# Reading a minibinder's interface with a DUF4352 protein

The surface this binder covers on its target, a DUF4352 domain-containing protein from Priestia, is made mostly of loops, with short helical stretches among them. The 77-residue minibinder lays its second and third helices across this mix of polar and hydrophobic side chains.

Target sequence: MSKKKWLIGASTCFLVLGLTACSSGESEKASGSEKHSAESSEKKSDDKELNVDAKFDKEKTDKLYNTVTKKLGETANVDDLTITVDSPQVVPDDELSKNKNGQFIKMNITIENKGKKNHKISELLHFNIQKGDTQYFATVVSGATENHLNGNISPGEKQSGIATFDIPKEGDFKFEFSGFSKNRGIWTFTQDDIQPAQ

Starting binder: SPEVQNLFAKEINKFEEQKREYITDPKIRKFADFVLAVGRKEYEQVVQASDAEILWVIGLFKKQAEHVLEWAEKANQ

Backbone model:
Amino acid sequence: MSKKKWLIGASTCFLVLGLTACSSGESEKASGSEKHSAESSEKKSDDKELNVDAKFDKEKTDKLYNTVTKKLGETANVDDLTITVDSPQVVPDDELSKNKNGQFIKMNITIENKGKKNHKISELLHFNIQKGDTQYFATVVSGATENHLNGNISPGEKQSGIATFDIPKEGDFKFEFSGFSKNRGIWTFTQDDIQPAQ
Amino acid sequence: SPEVQNLFAKEINKFEEQKREYITDPKIRKFADFVLAVGRKEYEQVVQASDAEILWVIGLFKKQAEHVLEWAEKANQ
């Protein structure tokens, strides 16, 4: 299975990120054939490098989700959660953390649980940034280690925190919150929206 | 499943032992402590996740831990 997680992309991410697991019956070929067993063929000797990005089938993924699309600073309702994503900002490289894709950024995320159930937020499962056909998952950056949003959000509770990503410079980006159901939130932004490092 | 959850706990404990044995530089230890904190929080957040999801999270944690250990090795040289 580890292999498939590196595929992230279509295989691991869409198999495990809520929609496929929660919506489809098991048995479907789609779930068993083409992308699940998709082979993270490139699990290579270079697995020592921190590689948290993957290709994914954007068209297929977009058809599997019920998507709410917003701009930075706007609030989306995803299931019984209200979510605001804003304040992308560069986090500089240092001797312990060097980006591989173009830049480190941090995103500010605020989640309020309007429902009656606990929601266990995993920054590694529930957040990603997309550019084109590539997803970028949260990573660790030595320059931004405090106040990460991952933890339990009880009914009526509101939490804010950050997640950090290694993404390209330039282009159009989408932040995605997903993994609990067929519903997801997407916040669009561009390089110009990303504030420089302090 | 309990088996996959236990695998995650084992990977976290393994990195904690490696930190104690091989990471002496204070800045690198502080970063290792952060990676351990992330791993421990993620362990709690994915207890009800599928085995495939937990294995994915384990893989990301292992890469984070390996990265810290590589920097620690370079710092010892």

Every structure and every effect on binding described here comes from computation, not experiment. Each mutant is made from, and compared with, the incumbent, meaning the best design so far. Substitutions are always in the binder.

## The hydrophobic faces of helices 2 and 3

Problem: Phe31 rests on target Leu96, Val140, Val141 and Ser142, and Trp71 on target Glu95, Leu96 and Lys98. Suppose F31V and W71M were introduced together. What would happen to predicted binding?

Solution: It would probably weaken greatly, so the starting design stays. No reliable bound arrangement emerges, and this mutant cannot tell us which substitution is responsible.

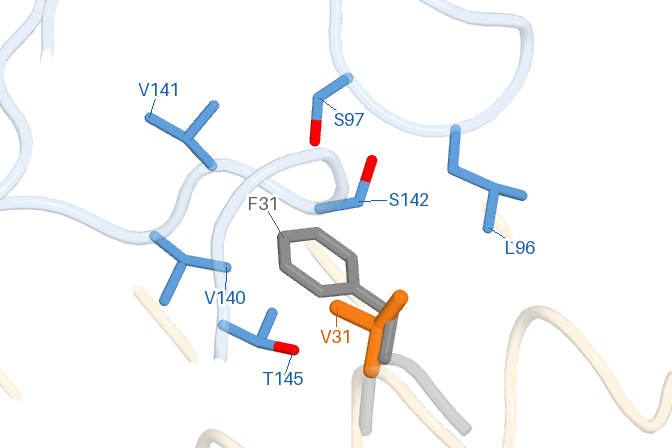
F31V near target Leu96 and Val140, with the old side chain gray, the new one orange and target residues blue. Each close-up shows one of several predicted models, with close polar atoms joined by dashes; the text goes by what most predictions agree on, which may be fewer bonds.

Problem: Trp56 lies against target Thr12 and Phe137. For modelled binding, is W56M an upgrade or a downgrade?

Solution: A predicted upgrade, and the new incumbent. Met56 touches target Leu125 and Phe137, and the binder shifts so that its Leu60 also reaches Phe137. Flexible methionine may let helix 3 settle better than a rigid indole does.

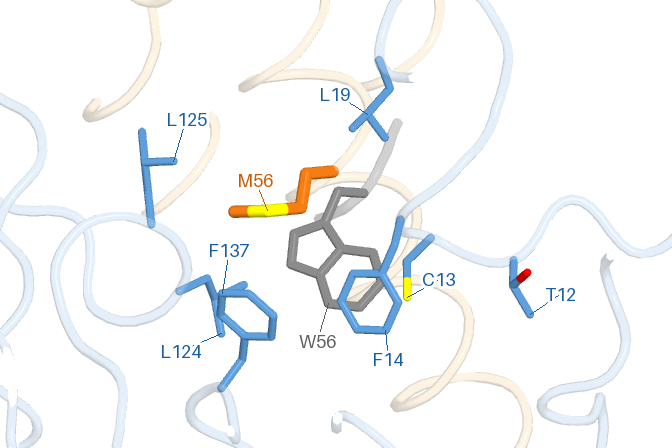
W56M beside target Thr12, Leu125 and Phe137.

Problem: Gln64 contacts target Val140. Weaker or stronger in prediction: the binder with Q64N?

Solution: Neither, and the incumbent stays. Asn64 keeps that contact and hydrogen-bonds to target Thr139, perhaps only repaying the cost of taking its amide out of water.

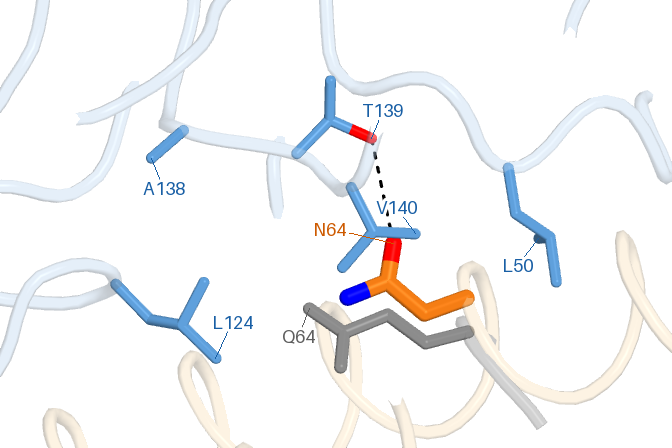
Q64N beside target Thr139 and Val140.

Problem: Glu53 leans on target Leu125. In what direction, if any, would E53R move computed binding?

Solution: Downward, so Glu53 is kept. Arg53 still touches Leu125 in a shifted pose. The charge reversal or added bulk may be unwelcome, but the contacts do not explain the decline.

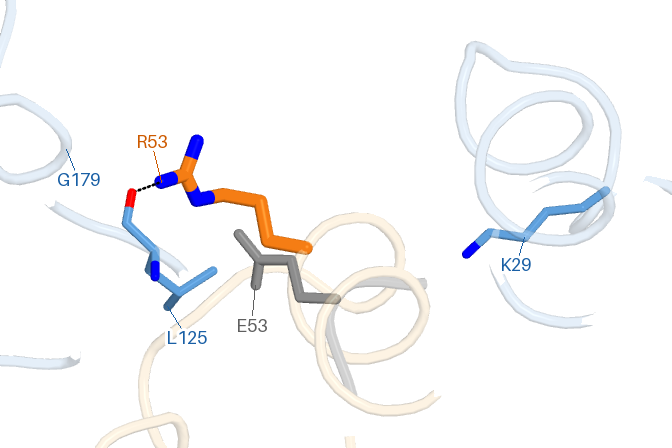
E53R near target Lys29, Leu125 and Gly179.

Problem: Gln64 still sits against target Val140. Does Q64F reduce the binder's predicted hold?

Solution: No, the modelled hold becomes firmer, and this mutant takes over as incumbent. Phe64 spans target Leu124, Thr139 and Val140. Its ring probably fills a largely hydrophobic patch that both glutamine and asparagine leave underused.

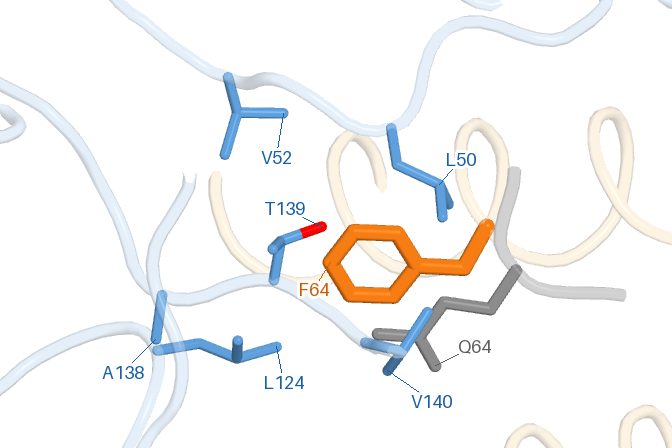
Q64F among target Leu124, Thr139 and Val140.

## The rim and the connecting loop

Problem: Glu73, on helix 3, has no lasting contact with the target. Would dropping E73D from the panel mean missing a better predicted binder?

Solution: No, it is expected to bind about the same and is set aside. Asp73 keeps the charge and likewise finds no steady partner.

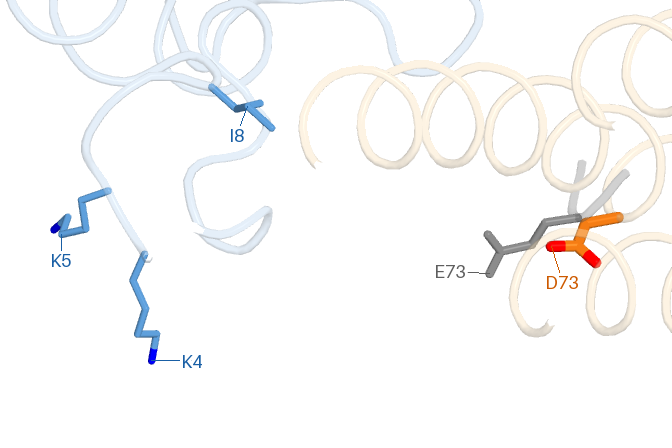
E73D with target Lys4, Lys5 and Ile8.

Problem: Val47, in the loop between helices 2 and 3, touches target Lys120. Suppose V47D were introduced. What would happen to predicted binding?

Solution: Probably little change at all, so Val47 stays. Asp47 forms a salt bridge with Lys120, and nearby hydrogen bonds rearrange. Water competes well for charged groups, which may cancel the benefit.

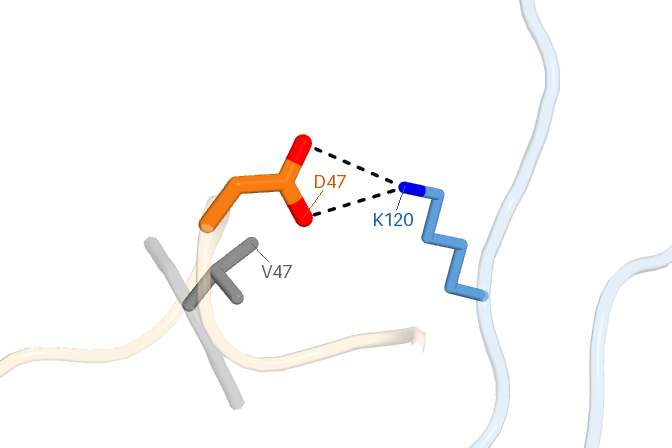
V47D beside target Lys120.

Problem: Gln45 lies along target Lys120, Ile121, Ser122 and Gly151 and hydrogen-bonds to the Asn152 backbone, while binder Ala49 grazes target Leu125. Is Q45M with A49S a computed upgrade or downgrade?

Solution: Neither; it is a sideways move, and the incumbent remains. Met45 keeps the packing without the hydrogen bond, suggesting that this bond is dispensable. Ser49 stays at the margin.

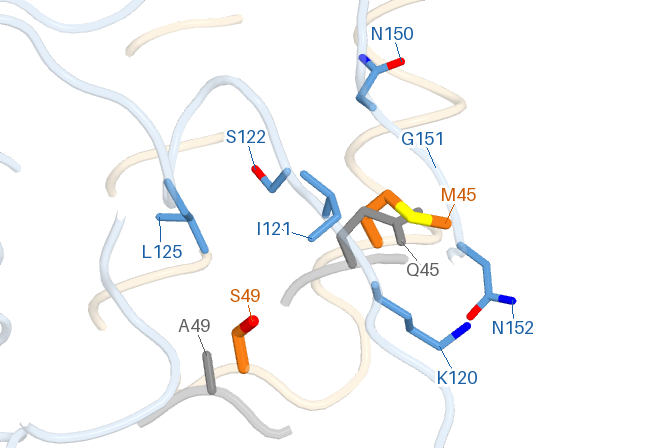
Q45M and A49S near target Lys120, Ser122, Leu125 and Asn152.

## Around target Leu96 and Val140

Problem: Phe31 bridges target Leu96 and the stretch from Val140 to Ser142. Weaker or stronger in prediction: the binder with F31L?

Solution: Much weaker in the model, so Phe31 is retained. Leu31 reaches only target Ser142, and binder His67 loses its contacts with target Lys48, Leu50 and Leu96 as the pose moves. Leucine seems too short to span the two loops.

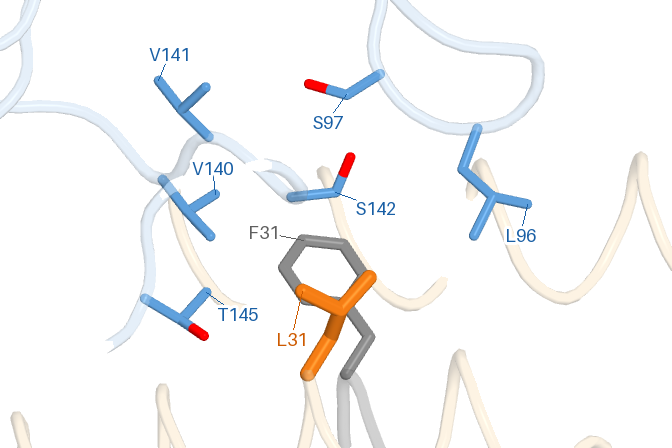
F31L near target Leu96, Val140 and Ser142.

Problem: Glu66 skims target Asp47, while Trp71 covers target Lys48, Glu95 and Leu96. In what direction, if any, would E66I with W71L move computed binding?

Solution: Upward, and both substitutions join the incumbent. Leu71 keeps only target Leu96, Ile66 brushes target Lys48, and some contacts elsewhere disappear. The contacts do not account for the gain, and neither substitution can be credited alone.

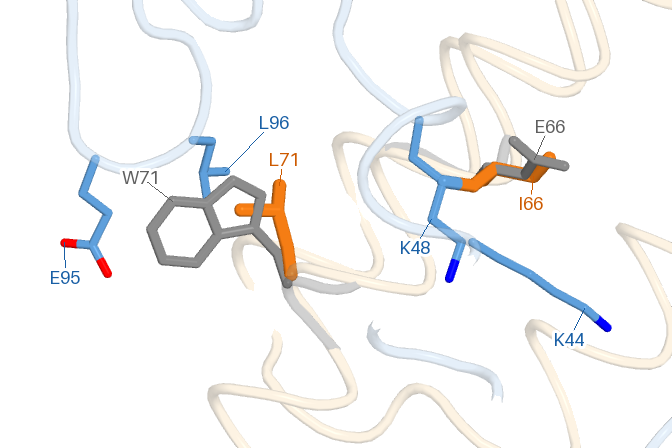
W71L and E66I near target Lys48, Glu95 and Leu96, with the old binder laid onto the new pose.

Problem: Phe34 meets target Val140, Thr145 and His148, and Glu70 meets target Lys48. Does F34I with E70K reduce the predicted hold?

Solution: No, the modelled hold is about the same, and the pair is left out. Ile34 retains only target Thr145, while Lys70 forms a salt bridge with target Glu49. A loss and a gain may offset each other.

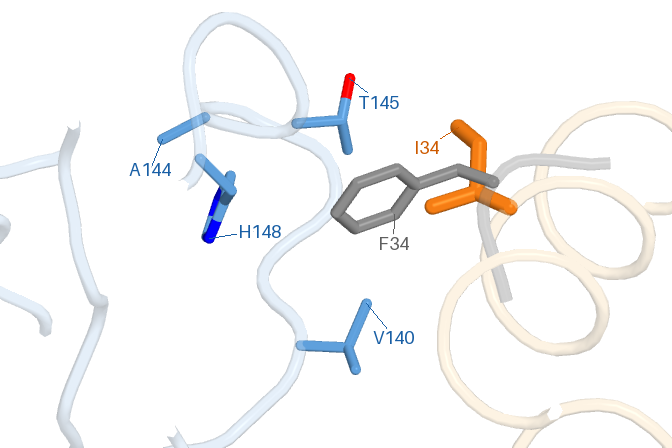
F34I beside target Val140, Thr145 and His148.

## Polar flanks and neighboring packing sites

Problem: Lys63 makes only glancing contact with target Leu19, Asp47, Glu49, Leu50 and Asn51. Would leaving K63E off the panel mean missing a better predicted binder?

Solution: No, expected binding is similar, and Lys63 stays. Glu63 just grazes target Leu15, so this position may be too loosely engaged for charge to matter.

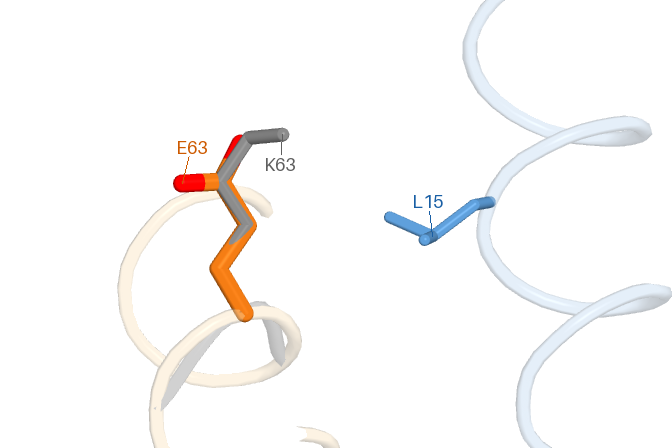
K63E near target Leu15, with the old binder superimposed on the new pose.

Problem: Phe34 rests on target Val140, Thr145 and His148. Glu42 hydrogen-bonds to target Ser122 and the backbone of Glu123, close to that residue's negative charge. Suppose F34H and E42N were introduced. What would happen to predicted binding?

Solution: Probably very little, and neither is carried forward. His34 keeps the ring's partners and adds a hydrogen bond to the target's Thr145 backbone. Asn42 bonds to target Ser122 and Asn150 and removes the like-charge pairing. The cost of burying polar groups may absorb these gains.

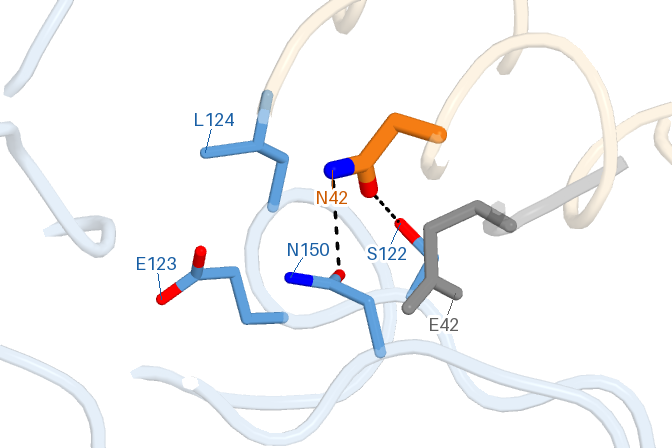
E42N among target Ser122, Glu123 and Asn150.

Problem: Lys63 hovers at the edge of the target's Glu49 to Asn51 stretch. For modelled binding, is K63H an upgrade or a downgrade?

Solution: Neither, so the incumbent stands. His63 only skims target Ser11, Asn51 and Val52, again suggesting a tolerant position.

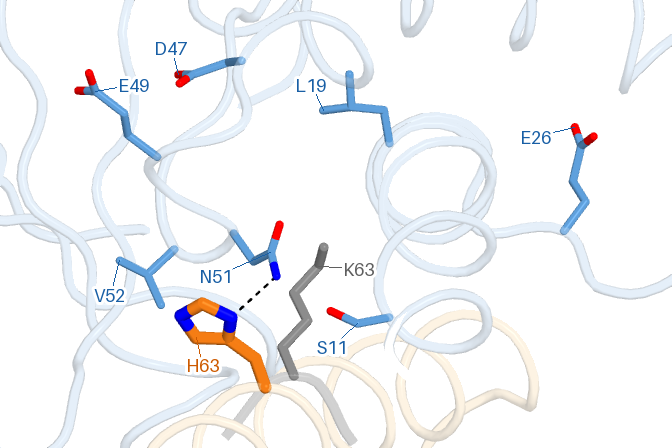
K63H near target Ser11, Asn51 and Val52.

Problem: Phe31 still contacts target Leu96, Val140, Val141 and Ser142. Weaker or stronger in prediction: the binder with F31M?

Solution: Neither, and Phe31 remains. Met31 touches both target Leu96 and Ser142. Leucine loses Leu96 and valine is shorter still, so reach may matter more here than aromaticity.

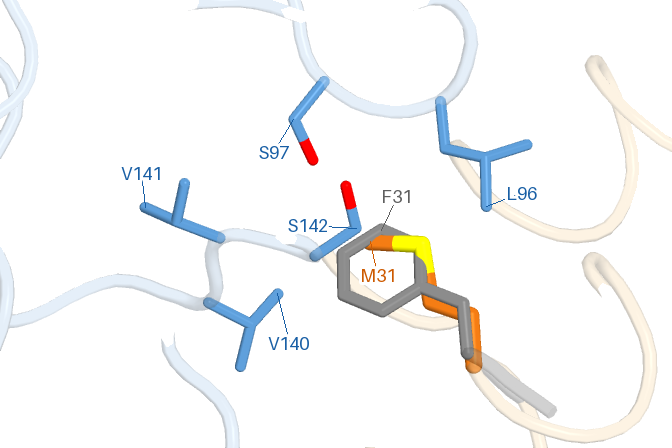
F31M beside target Leu96, Val140 and Ser142.

Problem: Ala49, in the binder's loop, scarcely reaches target Leu125. In what direction, if any, would A49S alone move computed binding?

Solution: It stays put, as does the incumbent. Ser49 is just as peripheral, and its hydroxyl apparently finds no partner on the target.

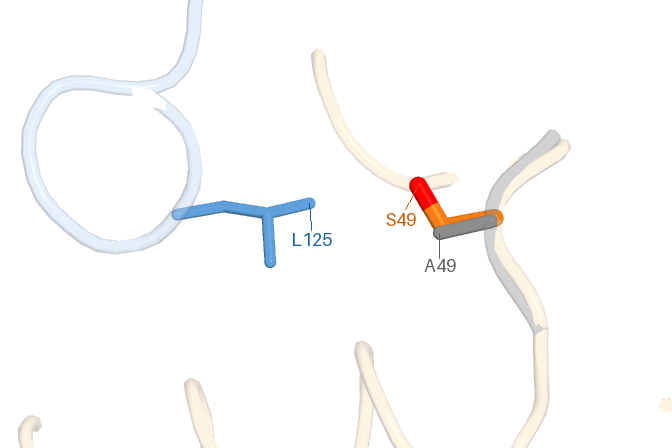
A49S near target Leu125, with the old binder overlaid on the new pose.

Problem: Val38 lightly brushes target Glu123 and Val140, as Glu44 does target Lys120. Does V38H with E44Y loosen the predicted hold?

Solution: No, the computed hold is essentially unaffected, and the pair is not adopted. His38 hydrogen-bonds to target Glu123 and lies against Leu124, while binder Tyr44 remains marginal. It is unclear why the added contacts bring no gain.

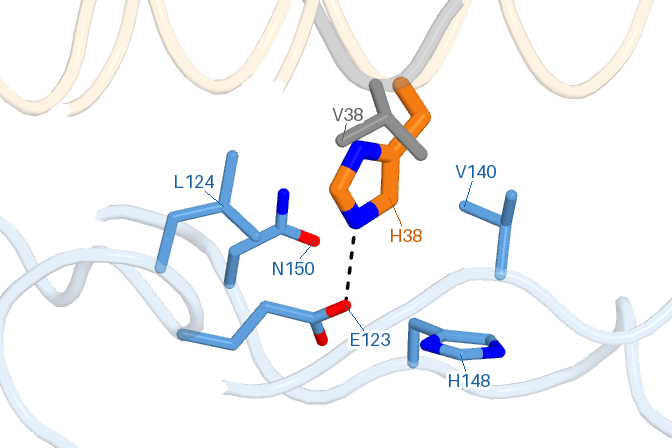
V38H near target Glu123, Leu124 and Val140.

## The whole interface

The best design carries W56M, Q64F, E66I and W71L. It is predicted to bind far better than the starting binder, with a confidently modelled interface.

Final binder: SPEVQNLFAKEINKFEEQKREYITDPKIRKFADFVLAVGRKEYEQVVQASDAEILMVIGLFKKFAIHVLELAEKANQ

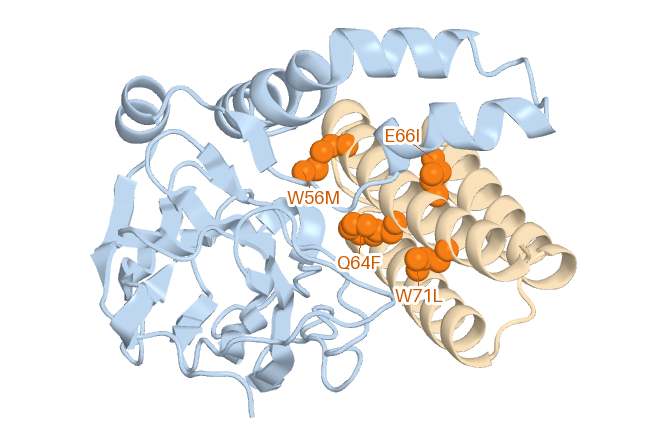
The final complex, with the target pale blue, the binder pale orange and side chains that differ from the start as orange spheres.

The predictions favor a well-fitted hydrophobic face on helix 3: flexible Met56 against target Phe137, aliphatic Val57 and Leu60 against target Leu124, and aromatic Phe64 across target Leu50, Leu124, Thr139 and Val140. Binder Ile66 and Leu71 are favored as a pair. On helix 2, position 31 appears to need a nonpolar side chain long enough to reach target Leu96, such as phenylalanine or methionine, while Phe34 covers target Val140, Thr145 and His148.

Binder Lys41, Glu42 and Gln45 supply a polar border around target Ser122, Glu123 and Asn150, but the mutants that add hydrogen bonds or salt bridges along this border bring no clear predicted benefit. Binder positions 49, 63 and 73 tolerate the substitutions tried. What the predictions disfavor is a shorter, branched side chain at binder position 31 and arginine in place of Glu53.